# Substitutions in a nanobody against a Paenibacillus thiol-disulfide isomerase

The target is a thiol-disulfide isomerase or thioredoxin from Paenibacillus.

Target sequence: MSNLDHSILSAGSNYPLDLLGLPTESEKIRLVCAVSLSCGHCLRLMPELKMFNESSPFEFLLITNGSEEDNEVVREQLGYNFHLISFADRPFVDIGIGGTPQTYFIDTRGKVISYKAIRQVNDLLDLWKEGDEIARSRSLS

Starting nanobody, numbered sequentially along the chain: QVQLQESGGGLVQPGGSLRLSCAASGSVSSLFYVGWYRQPPGKQREWVATISARGRIGYADSVKGRFAISRDNAKNTVYLQMNDLKPEDTAVYYCNAIVRGEESWGQGTQVTVSS

The two are predicted to dock like this:
Amino acid sequence: MSNLDHSILSAGSNYPLDLLGLPTESEKIRLVCAVSLSCGHCLRLMPELKMFNESSPFEFLLITNGSEEDNEVVREQLGYNFHLISFADRPFVDIGIGGTPQTYFIDTRGKVISYKAIRQVNDLLDLWKEGDEIARSRSLS
Amino acid sequence: QVQLQESGGGLVQPGGSLRLSCAASGSVSSLFYVGWYRQPPGKQREWVATISARGRIGYADSVKGRFAISRDNAKNTVYLQMNDLKPEDTAVYYCNAIVRGEESWGQGTQVTVSS
């Protein structure tokens, strides 16, 4: 396929979880969300990510381009209880992120399920619903 | 509750410079970020630049290399140095801050760039 966005990883391909220090296999599907701490849209959206403090049938992982120290300030200021991953020393395109904020759902074998950019708060609600539907469809089979 | 007041706007010729100030008062401890936005005539408000509590800086592509944001913590003031100004930079410039998930805006300061 010519003219594909170089950064977006196709459904069914391996997500580079090793670059995030994460195991390939997992008990739950994972929702990886990447934000830039230098992006006004990201920064204004970030308080709304607190919704992912709630229990869900998927694991939520927040990737930032900040240091571990930056991430600790973010976590404390915004009251997050989920894991933040510092991805400061490499470009986000290495993990399939061409702009921020963007997300991937990743299955329990480390394969990409889907990609989605976040434009507004309602997109977060859609992501929650999508993750719930994916997880339920897998358990029913 | 953070109150924000912008200043430093004005009329300037293309290629000129201005420095905007955003003075923060009230419950200013632990500011998460402070940002500049602008609203050009007849258009929606757009992001310009941000500076975080730890000094991390970001710029919109349209101003990168021409604008510089900085912070004076002793004065609780954030600055936007605007160089090489262009007619498309004409807008009302607003200061924005987020403190513990709550957003505050200033009243705005007019910047006009015309020959």
């Amino acid at each position: 396929m010519s003219n594909l966005d170089h950064s977006i990883l196709s459904a069914g391909s391996n997500y580079p979880l090793d670059l995030l220090g994460l195991p390939t296999e997992s008990e739950k599907i994972r929702l990886v969300c990447a934000v830039s701490l230098s992006c006004g849209h990201c920064l204004r959206l970030m308080p709304e990510l607190k919704m992912f403090n709630e229990s869900s049938p998927f694991e939520f992982l927040l990737i930032t381009n900040g240091s571990e120290e930056d991430n600790e300030v973010v976590r404390e200021q915004l009251g997050y209880n989920f894991h933040l991953i510092s991805f400061a020393d490499r470009p986000f395109v290495d993990i399939g992120i061409g702009g921020t904020p963007q997300t991937y759902f990743i299955d329990t074998r480390g394969k990409v399920i889907s990609y989605k950019a976040i434009r507004q708060v309602n997109d977060l609600l859609d992501l929650w619903k999508e993750g719930d539907e994916i997880a339920r469809s897998r358990s029913l089979s | 509750q953070v109150q924000l007041q912008e200043s430093g706007g004005g009329l300037v010729q293309p290629g000129g410079s201005l420095r905007l100030s955003c003075a923060a008062s009230g419950s200013v401890s632990s500011l998460f970020y402070v940002g500049w936005y602008r609203q050009p005539p007849g258009k929606q408000r757009e992001w310009v630049a941000t500076i975080s509590a730890r000094g991390r800086i970001g710029y919109a592509d349209s101003v990168k290399g021409r604008f510089a944001i900085s912070r004076d913590n002793a004065k609780n003031t954030v600055y936007l140095q605007m160089n090489d100004l262009k007619p498309e930079d004409t807008a009302v410039y607003y200061c924005n801050a987020i403190v513990r998930g709550e957003e505050s805006w200033g009243q705005g300061t007019q910047v006009t760039v015309s020959s």

All structures and binding outcomes here are computed predictions, not measurements.

## Design 1: Phe32Tyr

Binder Phe32, in CDR1, rests against target Leu43, Met46, Val74 and Leu78. With Phe32Tyr, the nanobody is predicted to bind worse, and the starting sequence remains the running best. Tyr32 keeps only Leu43 and Leu78. Binder Ile57 loses its hydrogen bond to target Ser38, while binder Arg100 gains a backbone hydrogen bond with target Gln77. The added hydroxyl probably suits this nonpolar patch poorly.

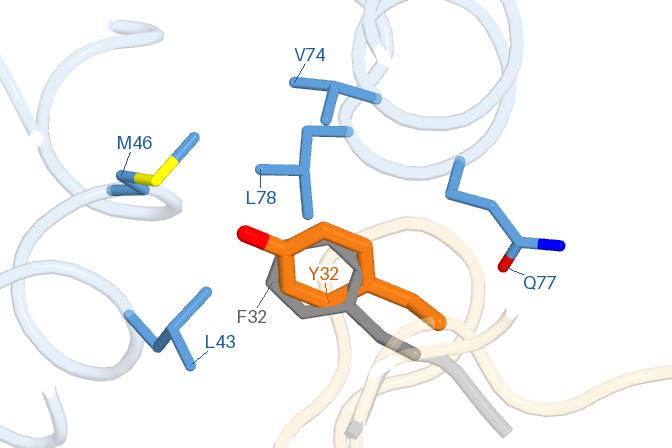
Phe32Tyr, with the old side chain gray, the new one orange, and target Leu43, Met46, Val74, Gln77 and Leu78 blue. In every panel, a dashed line is a polar contact in that particular model; the description keeps to bonds found in a majority of the models.

## Design 2: Phe32Ile

Phe32Ile replaces the ring on the same hydrophobic patch with a branched aliphatic group. Its predicted affinity trails that of the running best by a wide margin. No reliable binding arrangement emerges, suggesting that hydrophobicity alone is insufficient here.

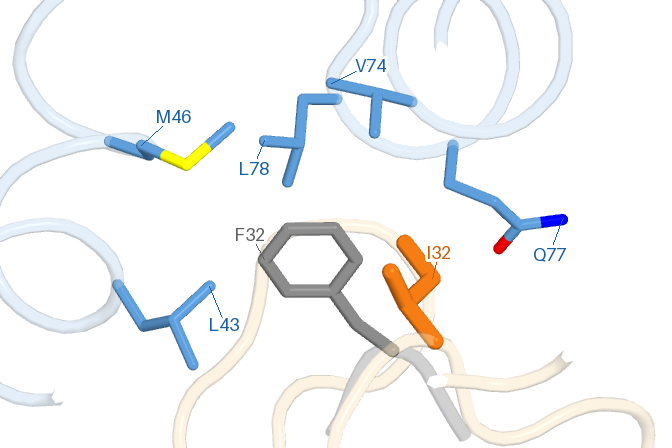
Phe32Ile beside target Leu43, Met46, Val74 and Leu78.

## Design 3: Arg100Leu

Binder Arg100, in CDR3, grazes target Glu76 and Gln77. Following Arg100Leu, the nanobody is expected to bind far more weakly. The complex cannot be modelled with confidence, which the loss of such light contacts does not explain.

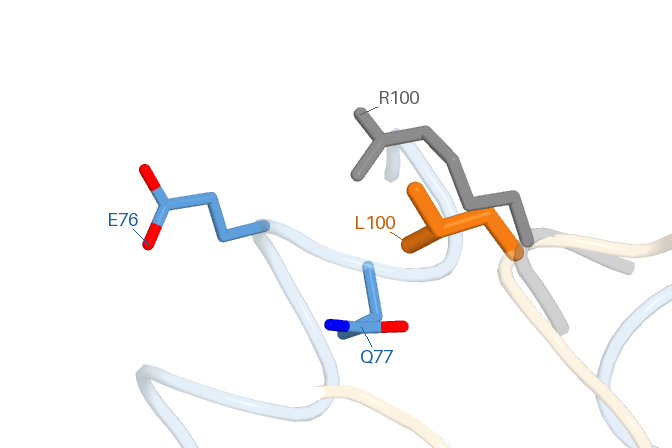
Arg100Leu overlaid on the earlier design's pose, near target Glu76 and Gln77.

## Design 4: Arg100Asn

Arg100Asn puts a short, neutral amide at the same position near target Glu76 and Gln77. The prediction places it about level with the running best, and Arg100 stays. Asn100 has no lasting target contact, binder Ser30 now meets target Gln77, and binder Ile98 leaves target Arg44. The positive charge appears dispensable, so the leucine result may reflect an exposed hydrophobic group or an altered loop.

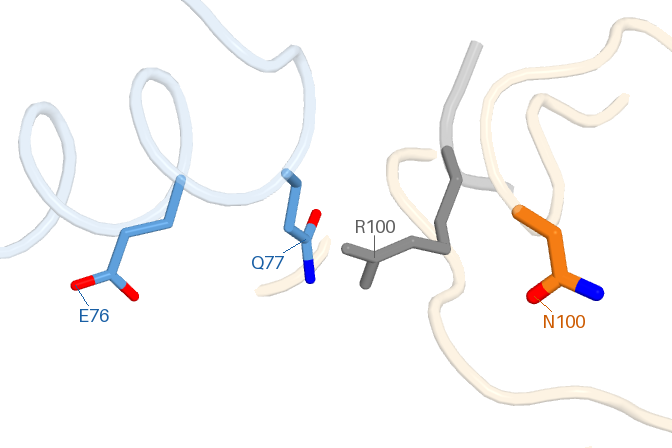
Arg100Asn near target Glu76 and Gln77.

## Design 5: Phe32Leu

Phe32Leu offers another aliphatic shape where the ring meets target Leu43, Met46, Val74 and Leu78. With this substitution, the binder is predicted to underperform the running best severely. Its placement becomes uncertain, as with isoleucine, so the patch probably needs the reach and flat face of a phenyl ring.

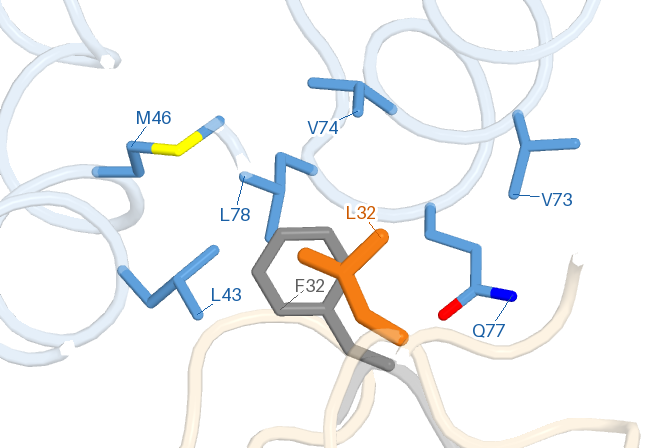
Phe32Leu among target Leu43, Met46, Val74 and Leu78.

## Design 6: Gly58Asn

Binder Gly58, in CDR2, lightly contacts target Ser38. Of the running best and the Gly58Asn variant, the better predicted binder is by far the running best. The variant yields no dependable complex. There may be no room for a side chain, or the backbone may need glycine's flexibility.

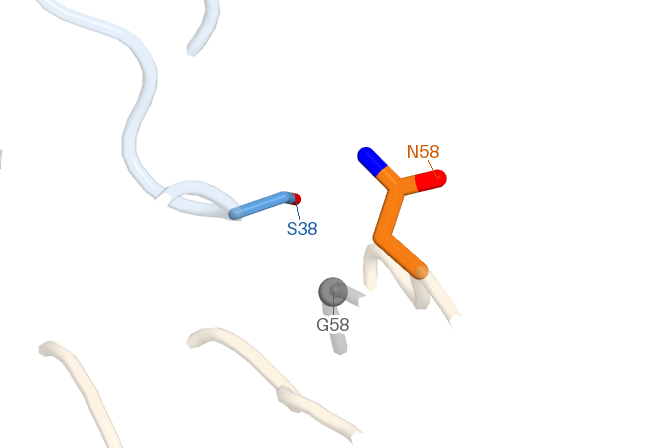
Gly58Asn next to target Ser38.

## Design 7: Glu103Trp

Binder Glu103, in CDR3, forms a salt bridge with target Arg44. With Glu103Trp, modelled binding ends up much worse. The nanobody has no well-defined position on the target, plausibly because a bulky, neutral indole cannot replace the charge pairing.

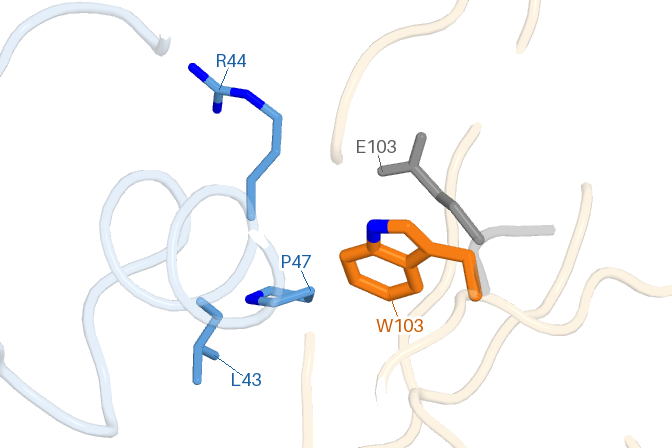
Glu103Trp with target Leu43, Arg44 and Pro47.

## Design 8: Gly58His

Gly58His adds an imidazole ring where the binder's glycine skims target Ser38. The computed affinity falls far below that of the running best. As with asparagine, the binding geometry is unresolved, consistent with a site intolerant of side chains.

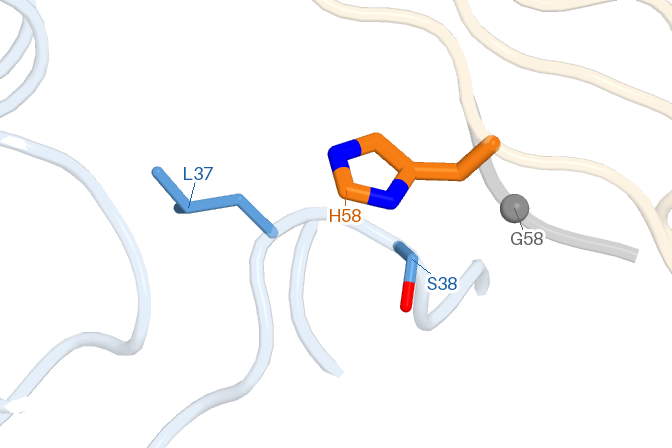
Gly58His beside target Leu37 and Ser38.

## Design 9: Ile57Leu

Binder Ile57, in CDR2, hydrogen-bonds through its backbone to target Ser38. Following Ile57Leu, the nanobody is predicted to bind about as strongly as before, and isoleucine is retained. Leu57 makes the same bond, which likely explains why the side chain's branching matters little.

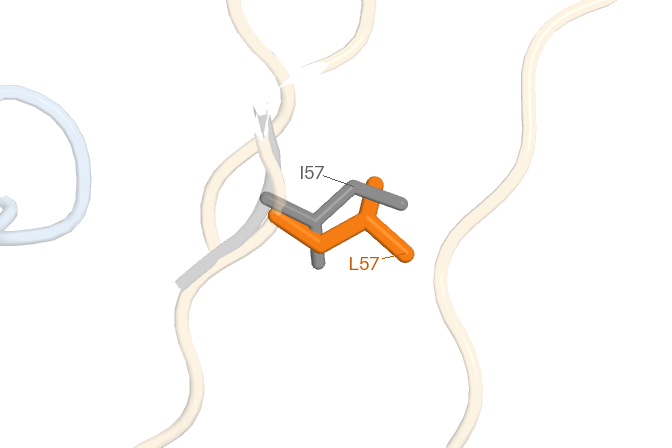
Ile57Leu, with no target residue near enough to draw.

## Design 10: Thr50Ile

Binder Thr50, in CDR2, lies against target Leu43. The prediction puts Thr50Ile roughly level with the running best, and it is not carried forward. Ile50 reaches both target Leu43 and Ser38, but binder Ile57 loses its hydrogen bond to Ser38. The gain and loss may cancel.

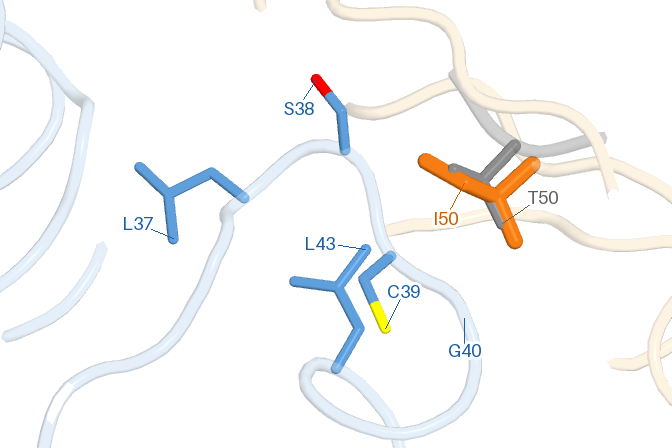
Thr50Ile with target Leu37, Ser38, Cys39, Gly40 and Leu43.

## Design 11: Val99Lys

Binder Val99, in CDR3, makes no consistent contact with the target. With Val99Lys included, the nanobody is expected to outbind the running best, which it now replaces. Lys99 brushes target Gln77, and binder Ile98 loses contact with target Arg44. A flexible, charged side chain may suit this polar edge, but the contacts do not clearly account for the gain.

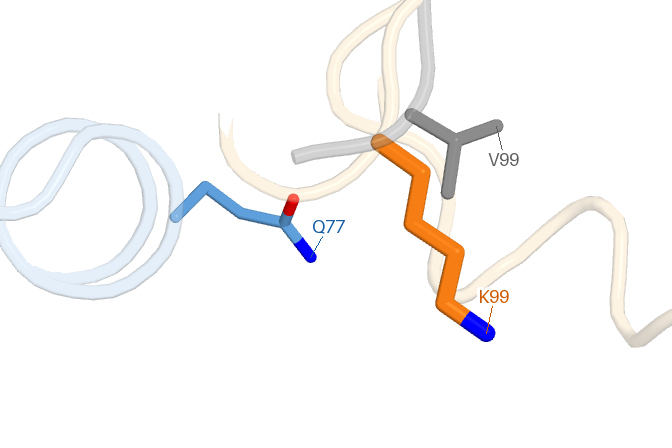
Val99Lys near target Gln77.

## Design 12: Ser30Phe

In the running best, the backbone of binder Ser30, in CDR1, hydrogen-bonds to target Gln77. Between that design and the Ser30Phe variant, the prediction strongly favors the running best. Phe30 leans on Gln77 in place of the bond. Binder Trp47 gains contact with target Ser38, but binder Phe32 and Ile98 lose target Met46 and Pro47, respectively. The added bulk probably shifts the nanobody on the hydrophobic patch.

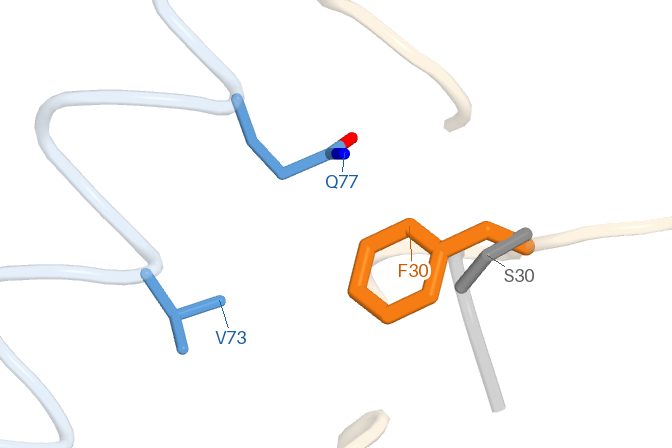
Ser30Phe beside target Val73 and Gln77.

## Design 13: Gly58Phe

Gly58Phe places a large nonpolar ring at the binder's glancing contact with target Ser38. The nanobody ends up with much poorer predicted binding. No trustworthy pose is found. Since polar and nonpolar replacements fare alike, the likely constraint is space or backbone geometry.

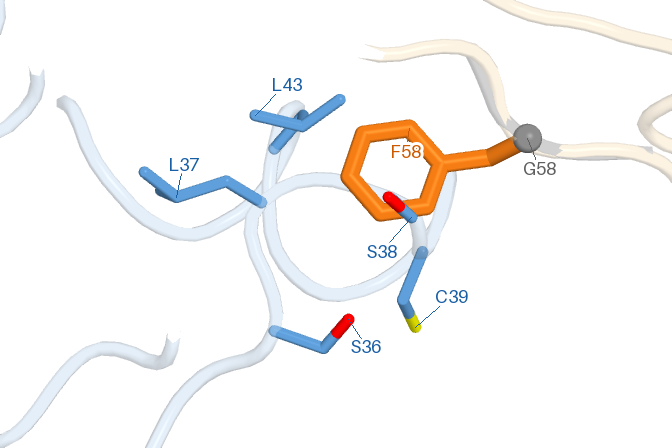
Gly58Phe overlaid on the earlier design's pose, with target Ser36 to Cys39 and Leu43.

## Design 14: Arg100Gly

Binder Arg100 now hydrogen-bonds through its backbone to target Gln77. The predicted affinity with Arg100Gly about equals that of the running best, which is unchanged. Gly100 has no persistent target contact, suggesting that neither the bond nor the arginine side chain is essential.

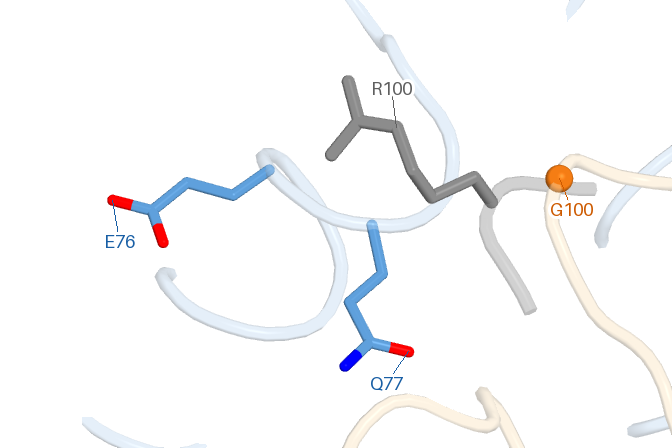
Arg100Gly near target Glu76 and Gln77.

## Design 15: Leu31Tyr

Binder Leu31, in CDR1, only just reaches target Gln77. Following Leu31Tyr, modelled binding is about as strong as before, and leucine stays. Tyr31 makes the same marginal contact, so this side chain probably points mostly away from the interface.

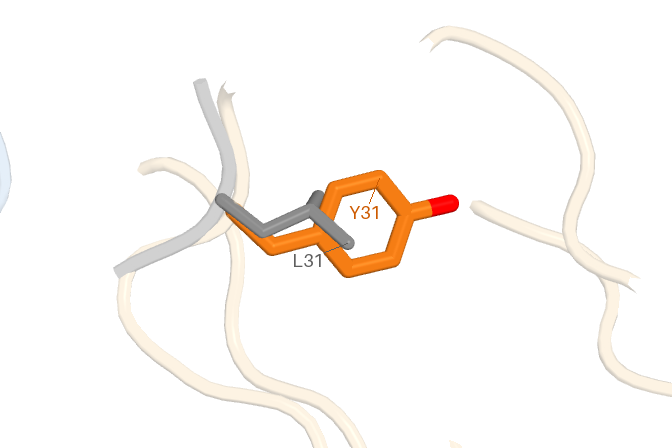
Leu31Tyr, with no target residue close enough to show.

## Design 16: Glu103Trp

Glu103Trp again replaces the salt-bridge partner of target Arg44, this time in a binder carrying Lys99. The prediction places it far below the running best. The complex is again poorly defined, supporting the inference that the charge pair matters, although tryptophan's bulk could also be responsible.

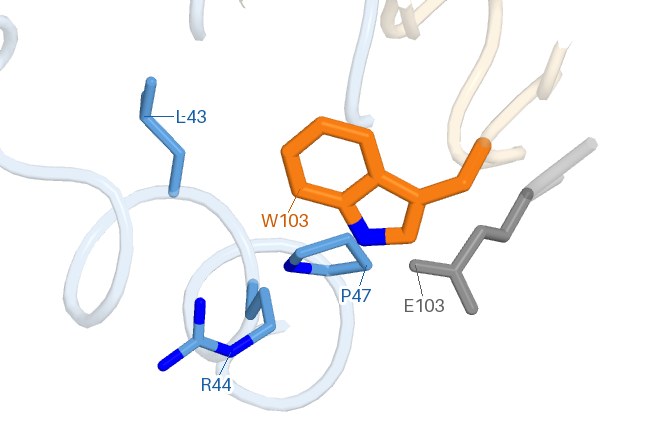
Glu103Trp near target Leu43, Arg44 and Pro47.

## Design 17: Ile98Asn

Binder Ile98, in CDR3, sits against target Pro47. Of the running best and the Ile98Asn variant, the better predicted binder is the variant, which is carried forward. Asn98 only lightly touches target Pro47 and Leu78, so added packing does not explain the gain. A small polar residue may better suit a partly exposed site or the loop's shape.

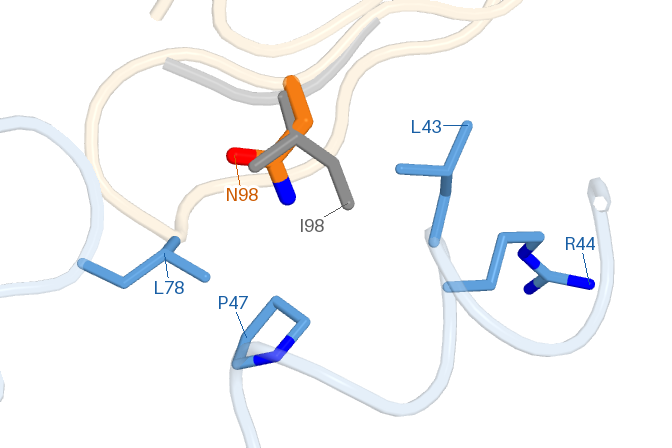
Ile98Asn with target Leu43, Arg44, Pro47 and Leu78.

## Resulting design and target preferences

The best design overall carries Val99Lys and Ile98Asn. It has a confidently modelled interface and is predicted to bind far better than the starting nanobody.

Final sequence: QVQLQESGGGLVQPGGSLRLSCAASGSVSSLFYVGWYRQPPGKQREWVATISARGRIGYADSVKGRFAISRDNAKNTVYLQMNDLKPEDTAVYYCNANKRGEESWGQGTQVTVSS

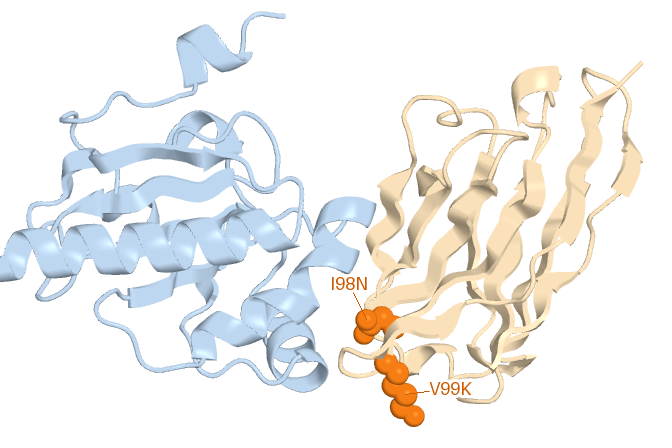
The final complex, with the target pale blue, the binder pale orange, and the side chains from Ile98Asn and Val99Lys as orange spheres.

The predictions favor phenylalanine at binder position 32, against the helical target surface of Leu43, Met46, Val74, Gln77 and Leu78. They also favor an acidic Glu103 opposite target Arg44, and glycine at binder position 58 beside target Ser38. The predicted gains come from polar CDR3 residues at the edge of the interface: Lys99, and Asn98, which is tested only alongside it.

Other modelled contacts persist but are untested by substitution. The binder's aromatic Tyr33, Tyr37 and Trp105 lie against target Arg44, and its Trp47 covers target Cys39 and Gly40. Binder Arg54 and Arg56 form salt bridges with target Asp70.

In the binder, the predictions tolerate Tyr31, Ile50, Leu57, and asparagine or glycine at position 100. They disfavor tyrosine or aliphatic residues at 32, every side chain tried at 58, phenylalanine at 30, leucine at 100 and tryptophan at 103.